# Reading the interface between a minibinder and Csx14

The target is Csx14, a CRISPR-associated protein from archaea. Its binding site combines a largely hydrophobic helical surface, a short loop with accessible backbone groups, and neighbouring strands that carry both nonpolar and acidic side chains.

Target sequence: MTYLIACLSTGKGTWGHVSRLIKSEDWEKVFLITNEFGKERFSPDKDTRLVLVPNKLHINKMVELIKEQLKNQIDDTQVAVNFVSGTGKEHMALVSALLKMGLALRFVYMDDDKWIEL

The binder is a 65-residue miniprotein with three helices.

Starting sequence: HLEIFEDFTEKDFKDFDRQYKISMRRLKKKLSKTTSKKIRAIILMAMSFLNALYDMMLEYRRLNS

Predicted complex (target, then binder):
């Protein structure tokens, strides 16, 4: 069983990649790091959760919000992550939060019609 | 962006260091087994990102030691 965490906030051209990745596997749960823009424009499926991180927060607050919203939600020692979408600031905050929570990272990528682990 | 580390405890630094090393080891292993130029570039970008973040942590600790 594998948890997937991805960003979905900027670069609309990358939302298709994230969507295909989500649909490519029976992930235990999917968490999408997003903002108010993404919240208003994306309708998550039943096993997908939005992790709201407002625009223009200091990175320390982003890390805290991610940890708070993921608290007790991941019953594993590792998570699959995808960084095709989102800003560098969002990626730094997410990785810092996950590593601070004691989770190892499995980088995943949607290669054509099949996901791979990097 | 060093302020990302201001609230880290010693346990947090230890966990960060451990998980970084595990994650980087996996990427290096995958890189050694991958011949696709496209996939290799993506792996290298992930490694570069993790290295940049880890270097920031080391610099923060050096300045605050």
């Amino acid at each position: 069983m594998t948890y997937l965490i991805a960003c979905l906030s900027t670069g609309k051209g990358t939302w298709g990649h994230v969507s295909r990745l989500i649909k490519s596997e029976d992930w235990e749960k999917v968490f999408l790091i997003t903002n108010e823009f993404g919240k208003e424009r994306f309708s998550p499926d039943k096993d997908t959760r939005l992790v709201l991180v407002p625009n223009k927060l200091h990175i320390n607050k982003m890390v805290e919000l991610i940890k708070e919203q993921l608290k007790n939600q991941i019953d594993d020692t590792q998570v699959a992550v995808n960084f095709v979408s989102g800003t560098g600031k969002e990626h730094m905050a997410l990785v810092s939060a996950l590593l601070k929570m004691g989770l190892a990272l499995r980088f995943v990528y949607m290669d054509d019609d099949k996901w791979i682990e990097l | 962006h060093l302020e990302i580390f201001e609230d880290f405890t010693e346990k947090d630094f230890k966990d960060f260091d451990r998980q970084y090393k595990i994650s980087m080891r996996r990427l290096k292993k995958k890189l050694s087994k991958t011949t696709s130029k496209k996939i290799r570039a993506i792996i290298l970008m992930a490694m570069s990102f993790l290295n940049a973040l880890y270097d920031m942590m080391l610099e923060y600790r050096r300045l605050n030691s």

All structures and outcomes here are computed, and none has been checked by experiment. Each round compares a variant with the working design, the best one so far. Mutations are always in the binder, and the target's residues are identified as such.

## The N-terminal segment and the second helix

Round 1 tests F5G, at a first-helix phenylalanine with no lasting contact with the target. The predicted effect on binding is strongly unfavorable, and the variant cannot be placed reliably on Csx14. Direct contacts do not explain this. The ring may support the binder's own fold, and flexible glycine tends to destabilize helices.

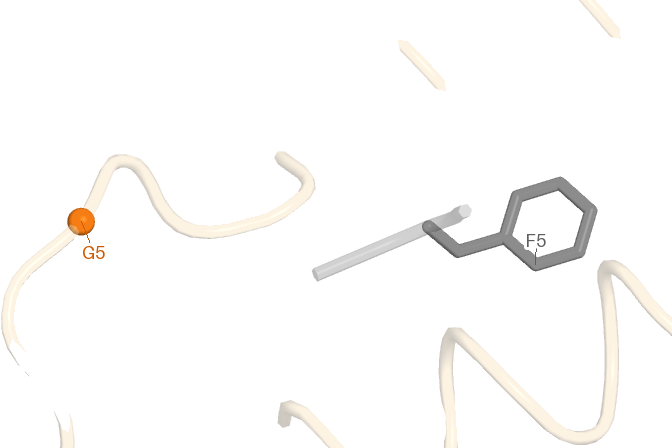
F5G is overlaid on the earlier pose, with the old side chain gray and the new residue orange; target residues, blue in close-ups, are too distant to appear here. Each close-up shows one of several predicted models, with close polar atoms joined by dashes; the text follows the consensus of the predictions, so the two can differ.

Round 2 makes the mutation F8R in the loop after the first helix, where phenylalanine rests against target K100. The computed outcome is a steep decline, with no dependable bound arrangement. An aromatic ring can lie along the hydrocarbon part of a lysine, whereas arginine probably brings an unwelcome positive charge next to it.

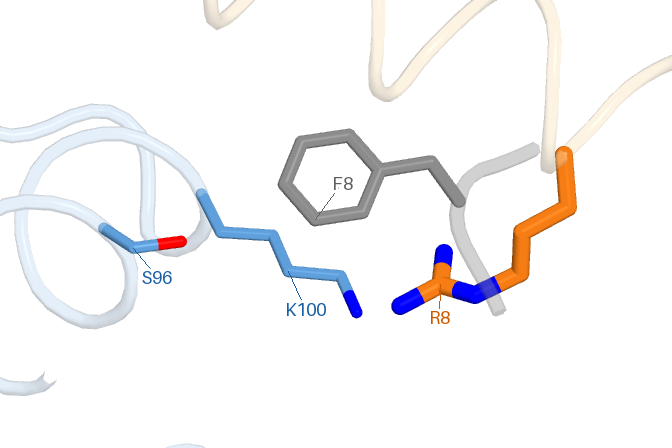
F8R is overlaid on the earlier pose beside target S96 and K100.

Round 3 concerns Q19, which reaches from the second helix to target L99 and A104. Were the binder to take on Q19V, the predicted result would be a large loss of binding. No convincing complex emerges. Valine branches close to the backbone, which may strain the helix or fit awkwardly against the target.

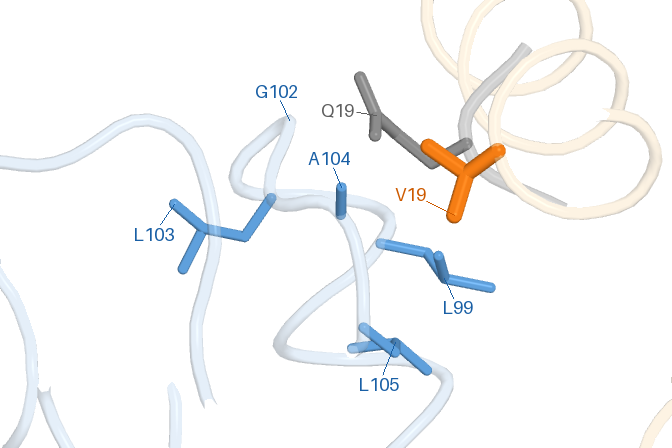
Q19V is shown with target L99 and G102 through L105.

In round 4, E6G removes a first-helix glutamate that only grazes target N60. The mutation is expected to weaken binding. The glycine backbone hydrogen-bonds to target K100 and binder E3 gains contacts with target H58 and N60, while binder I39 leaves target Y109. A more flexible helix plausibly costs more than the new contacts return.

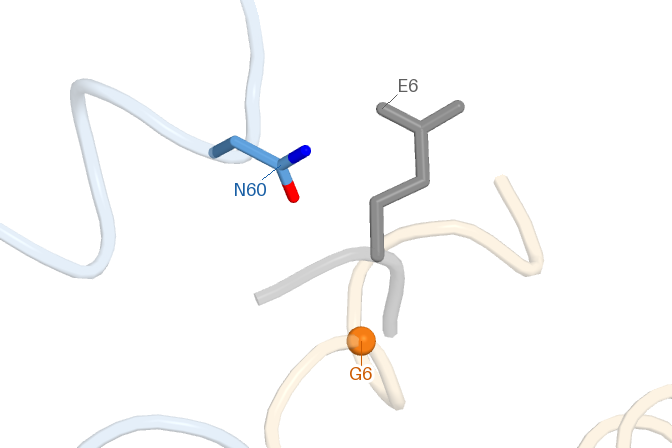
E6G is shown near target N60.

## The target's strands and the patch around K100

Round 5 introduces I39K in the third helix, where isoleucine lies against target Y109, D111 and I116. In this variant, modelled recognition of the target is poorer. Lysine forms a salt bridge with target D111 but gives up the other partners, and binder K38 and I42 lose packing on target Y109 and L118, respectively. The charge pair apparently cannot replace the nonpolar coverage.

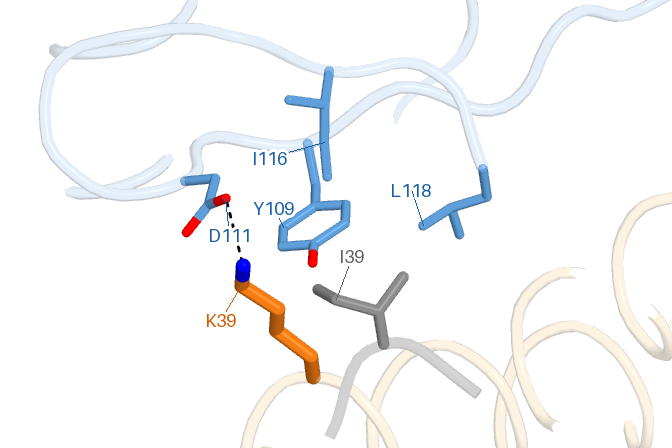
I39K is shown among target Y109, D111, I116 and L118.

Round 6 evaluates F8Y, which adds a hydroxyl to the ring beside target K100. The prediction is favorable, and F8Y enters the working design. Tyrosine keeps the lysine contact and hydrogen-bonds to target S96. Elsewhere, binder H1 meets target K89 and binder K38 leaves target Y109. The likely advantage is a polar anchor gained without sacrificing the ring's packing.

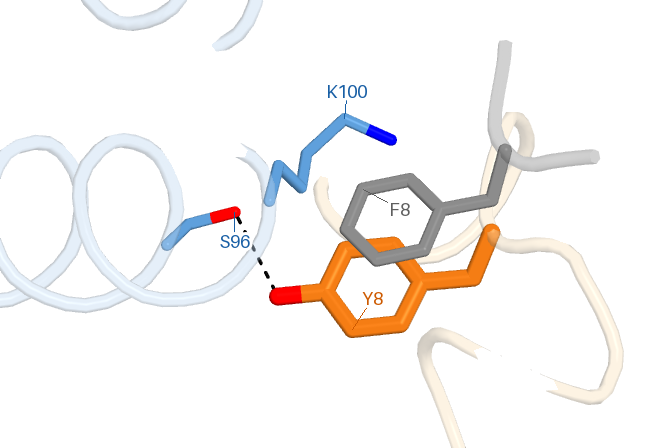
F8Y is shown with target S96 and K100.

Round 7 changes that tyrosine, with its links to target S96 and K100, through Y8E. The computed outcome is a sharp decline, and the binder finds no well-defined position. Glutamate could in principle pair with lysine, so charge complementarity seems a poor substitute for a ring here.

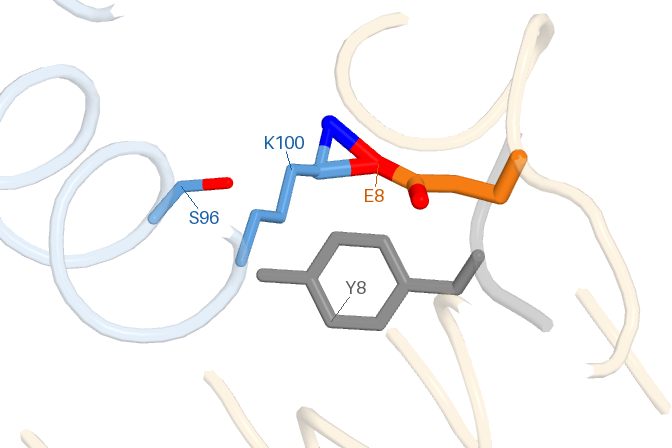
Y8E is shown with target S96 and K100.

Round 8 turns to second-helix R26, which forms a salt bridge with target E117. With R26W, the predicted result is a major loss of binding. Tryptophan finds no stable partner, and binder H1 loses touch with target I59, K89 and M92. Trading a long, charged side chain for a bulky ring probably suits this polar edge badly.

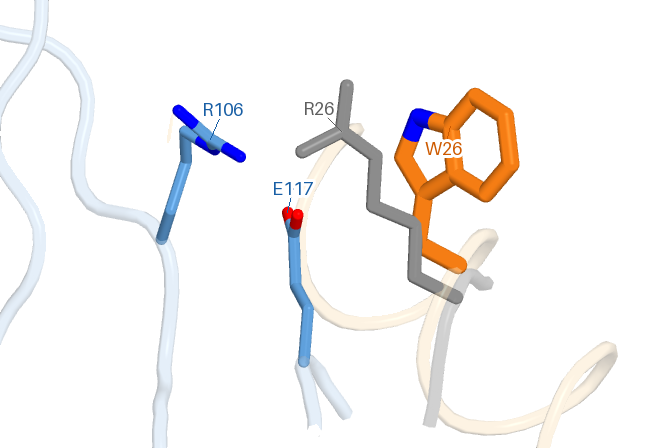
R26W is shown near target R106 and E117.

In round 9, Y8L replaces the tyrosine that engages target S96 and K100. It is expected to weaken binding greatly. Leucine still touches the lysine, but its side chain cannot bond to the serine. New backbone hydrogen bonds run from binder I4 and E6 to target S96 and K100, while binder H1 disengages. Hydrophobicity alone appears insufficient at position 8, where both the flat ring and its hydroxyl seem to matter.

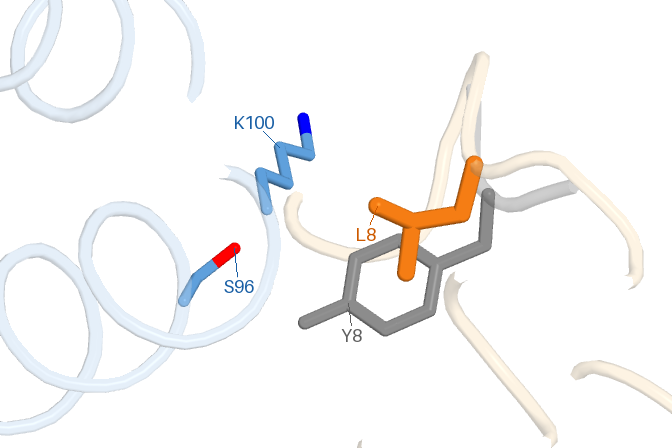
Y8L is shown with target S96 and K100.

Round 10 introduces D15N at a second-helix aspartate that merely brushes target L99. Modelled recognition is better, and D15N joins F8Y in the working design. Asparagine hydrogen-bonds to the backbone of target K100 and sits against that residue and target G102. Binder D12 adds packing on the same lysine, and binder Q19 bonds to the glycine's backbone.

An amide can donate a hydrogen bond to a backbone carbonyl, which a charged aspartate cannot, and this probably explains the gain. Binder H1 loses its contacts here too, so their loss is unlikely to be the main trouble with R26W or Y8L.

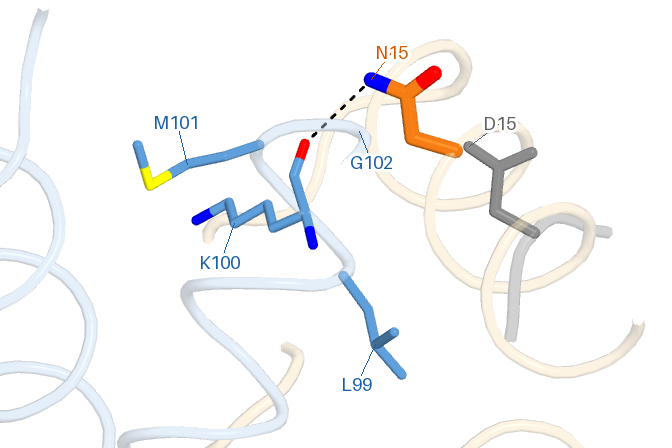
D15N is shown beside target L99, K100, M101 and G102.

Round 11 assesses I42L, at a third-helix position nestled against target Y109 and L118. The predicted effect is favorable, and the mutation is carried forward. Leucine keeps the same partners. Binder D7 gains contact with target E64, while binder S23 and K38 lose packing on target L105 and Y109, respectively. These shifts do not clearly explain the result, though leucine's shape or its greater preference for helices may help.

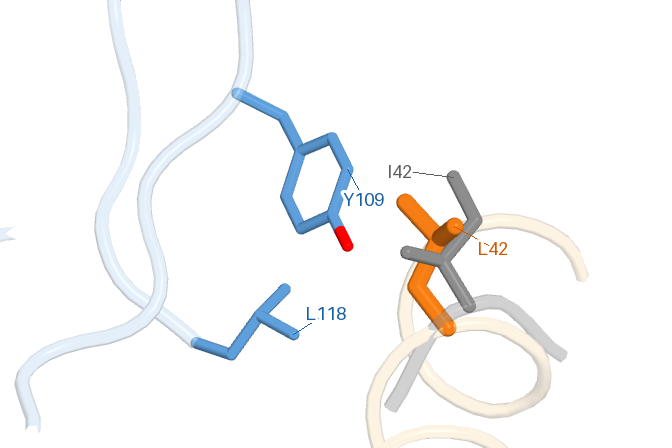
I42L is shown with target Y109 and L118.

## Along the second helix and around the rim

Round 12 makes the mutation Q19A. By now the glutamine touches target L99, G102, L103 and A104, with hydrogen bonds to the backbone of the glycine and alanine. The computed outcome is essentially no change, so Q19 stays.

Alanine keeps most of the packing but loses those bonds. Among other shifts, binder F16 gains a backbone hydrogen bond to target L99, and binder N15 loses packing on target K100. The glutamine's amide thus looks dispensable, which suggests that valine's branched shape is the problem in Q19V, although that mutation is tested in an earlier background.

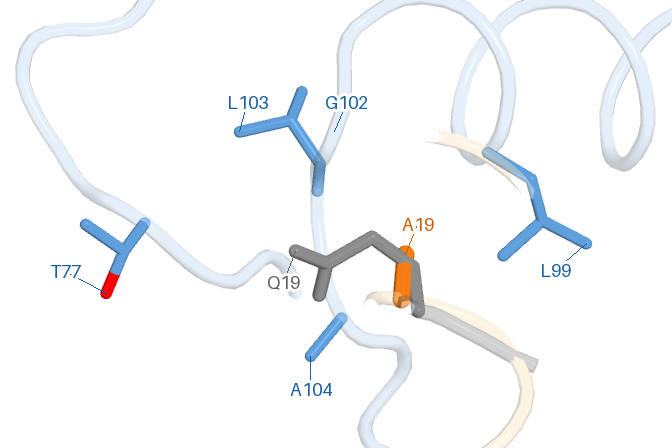
Q19A is shown with target T77, L99, G102, L103 and A104.

Round 13 concerns S23, one helical turn further on, which hydrogen-bonds to the backbone of target L105. Were the binder to adopt S23R, the prediction would be a loss of binding. Arginine preserves that bond and binder H1 regains its contacts. However, binder Y8 loses its bond to the backbone of target S96, and binder D7 and D12 lose packing on target E64 and K100. The larger side chain may nudge the binder away from its preferred seating.

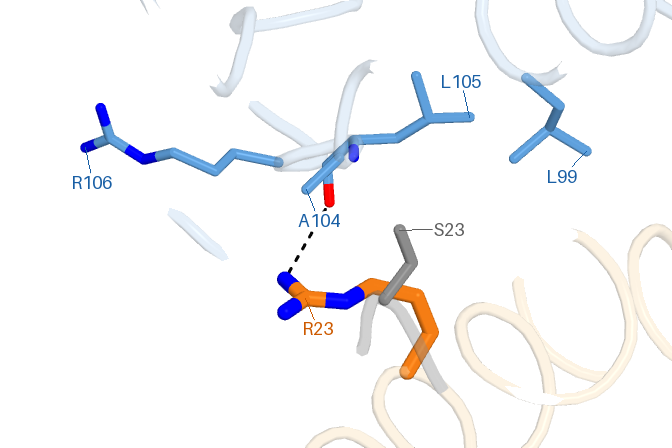
S23R is shown with target L99, A104, L105 and R106.

In round 14, E3H replaces a first-helix glutamate that leans on target I59. It is expected to leave binding about as is, and it is not kept. Histidine only skims target I59 and N60, suggesting that this peripheral packing contributes little.

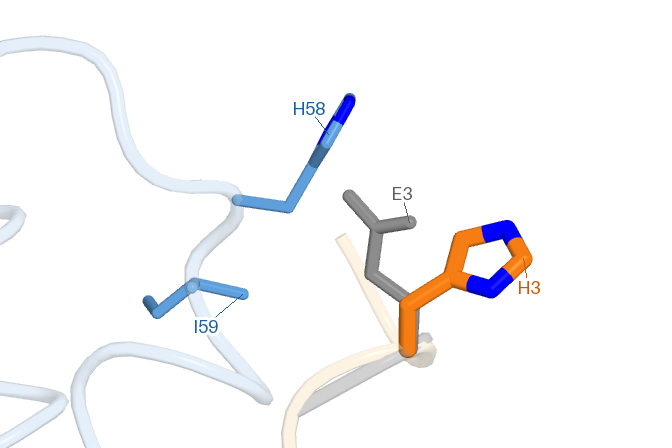
E3H is shown beside target H58 and I59.

Round 15 introduces N51D at a third-helix position with no persistent target partner. Modelled recognition remains intact, and the working design is unchanged. Aspartate also stays out of the interface, which is presumably why its charge is tolerated.

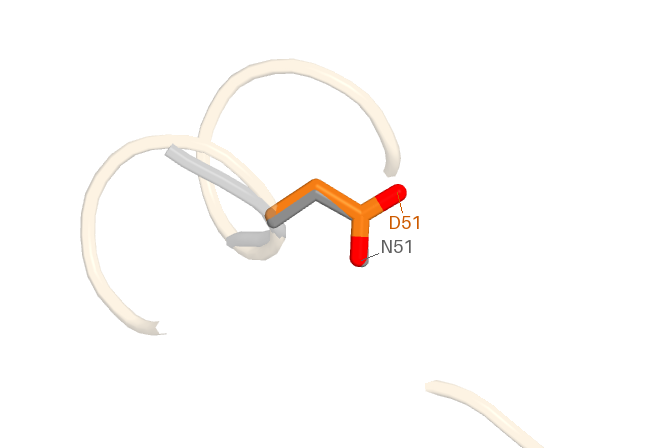
N51D is shown with no target residue near enough to draw.

Round 16 evaluates Y20W, where a second-helix tyrosine makes glancing contact with target L99. The prediction is neutral, so Y20 remains. Tryptophan settles against that leucine, and binder S23 and M56 gain packing on target L105 and M92. The added contacts bring no evident benefit, perhaps because accommodating the larger ring has its own cost.

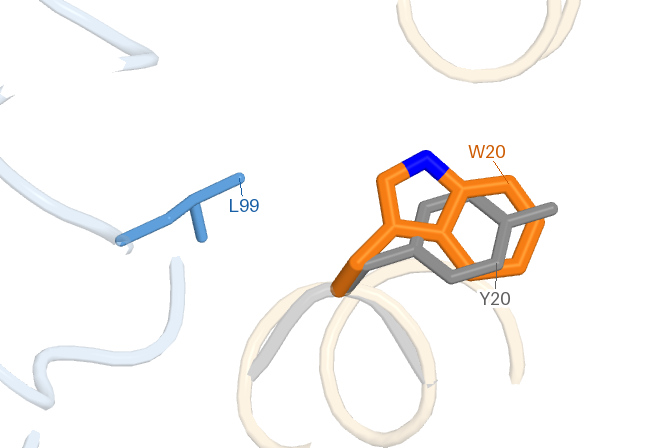
Y20W is shown beside target L99.

## The interface as a whole

The best design in the series comes from round 11 and carries F8Y, D15N and I42L. Its predicted binding is far better than that of the starting design, and its interface is modelled with confidence.

Final sequence: HLEIFEDYTEKDFKNFDRQYKISMRRLKKKLSKTTSKKIRALILMAMSFLNALYDMMLEYRRLNS

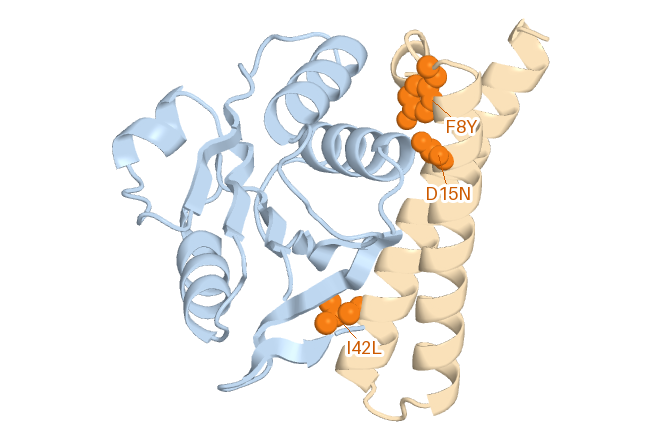
The final complex shows the target in pale blue and the binder in pale orange, with the side chains changed by F8Y, D15N and I42L as orange spheres.

The predictions favor a broad nonpolar face supported by well-placed hydrogen bonds. Binder I4, F16, F49 and L53 cover the helical surface around target I59, M92, V95 and L99, while binder L27, I43, A46 and L50 cover target F107 and L118, although none of these positions is varied here. Against the target's strands, isoleucine is preferred to lysine at binder position 39, and leucine to isoleucine at 42.

Around target K100, the favored binder has tyrosine at position 8, offering a ring for the lysine and a hydroxyl for target S96. It also has a neutral hydrogen-bond donor, asparagine, at 15. Position 19 accepts glutamine or alanine, 23 does better with small serine than with arginine, and 26 does better with arginine than with tryptophan. Positions 3, 20 and 51 tolerate the substitutions tried.

The predictions argue against glycine at binder positions 5 and 6, charged side chains or leucine at 8, valine at 19, and trading the nonpolar packing at 39 for a salt bridge.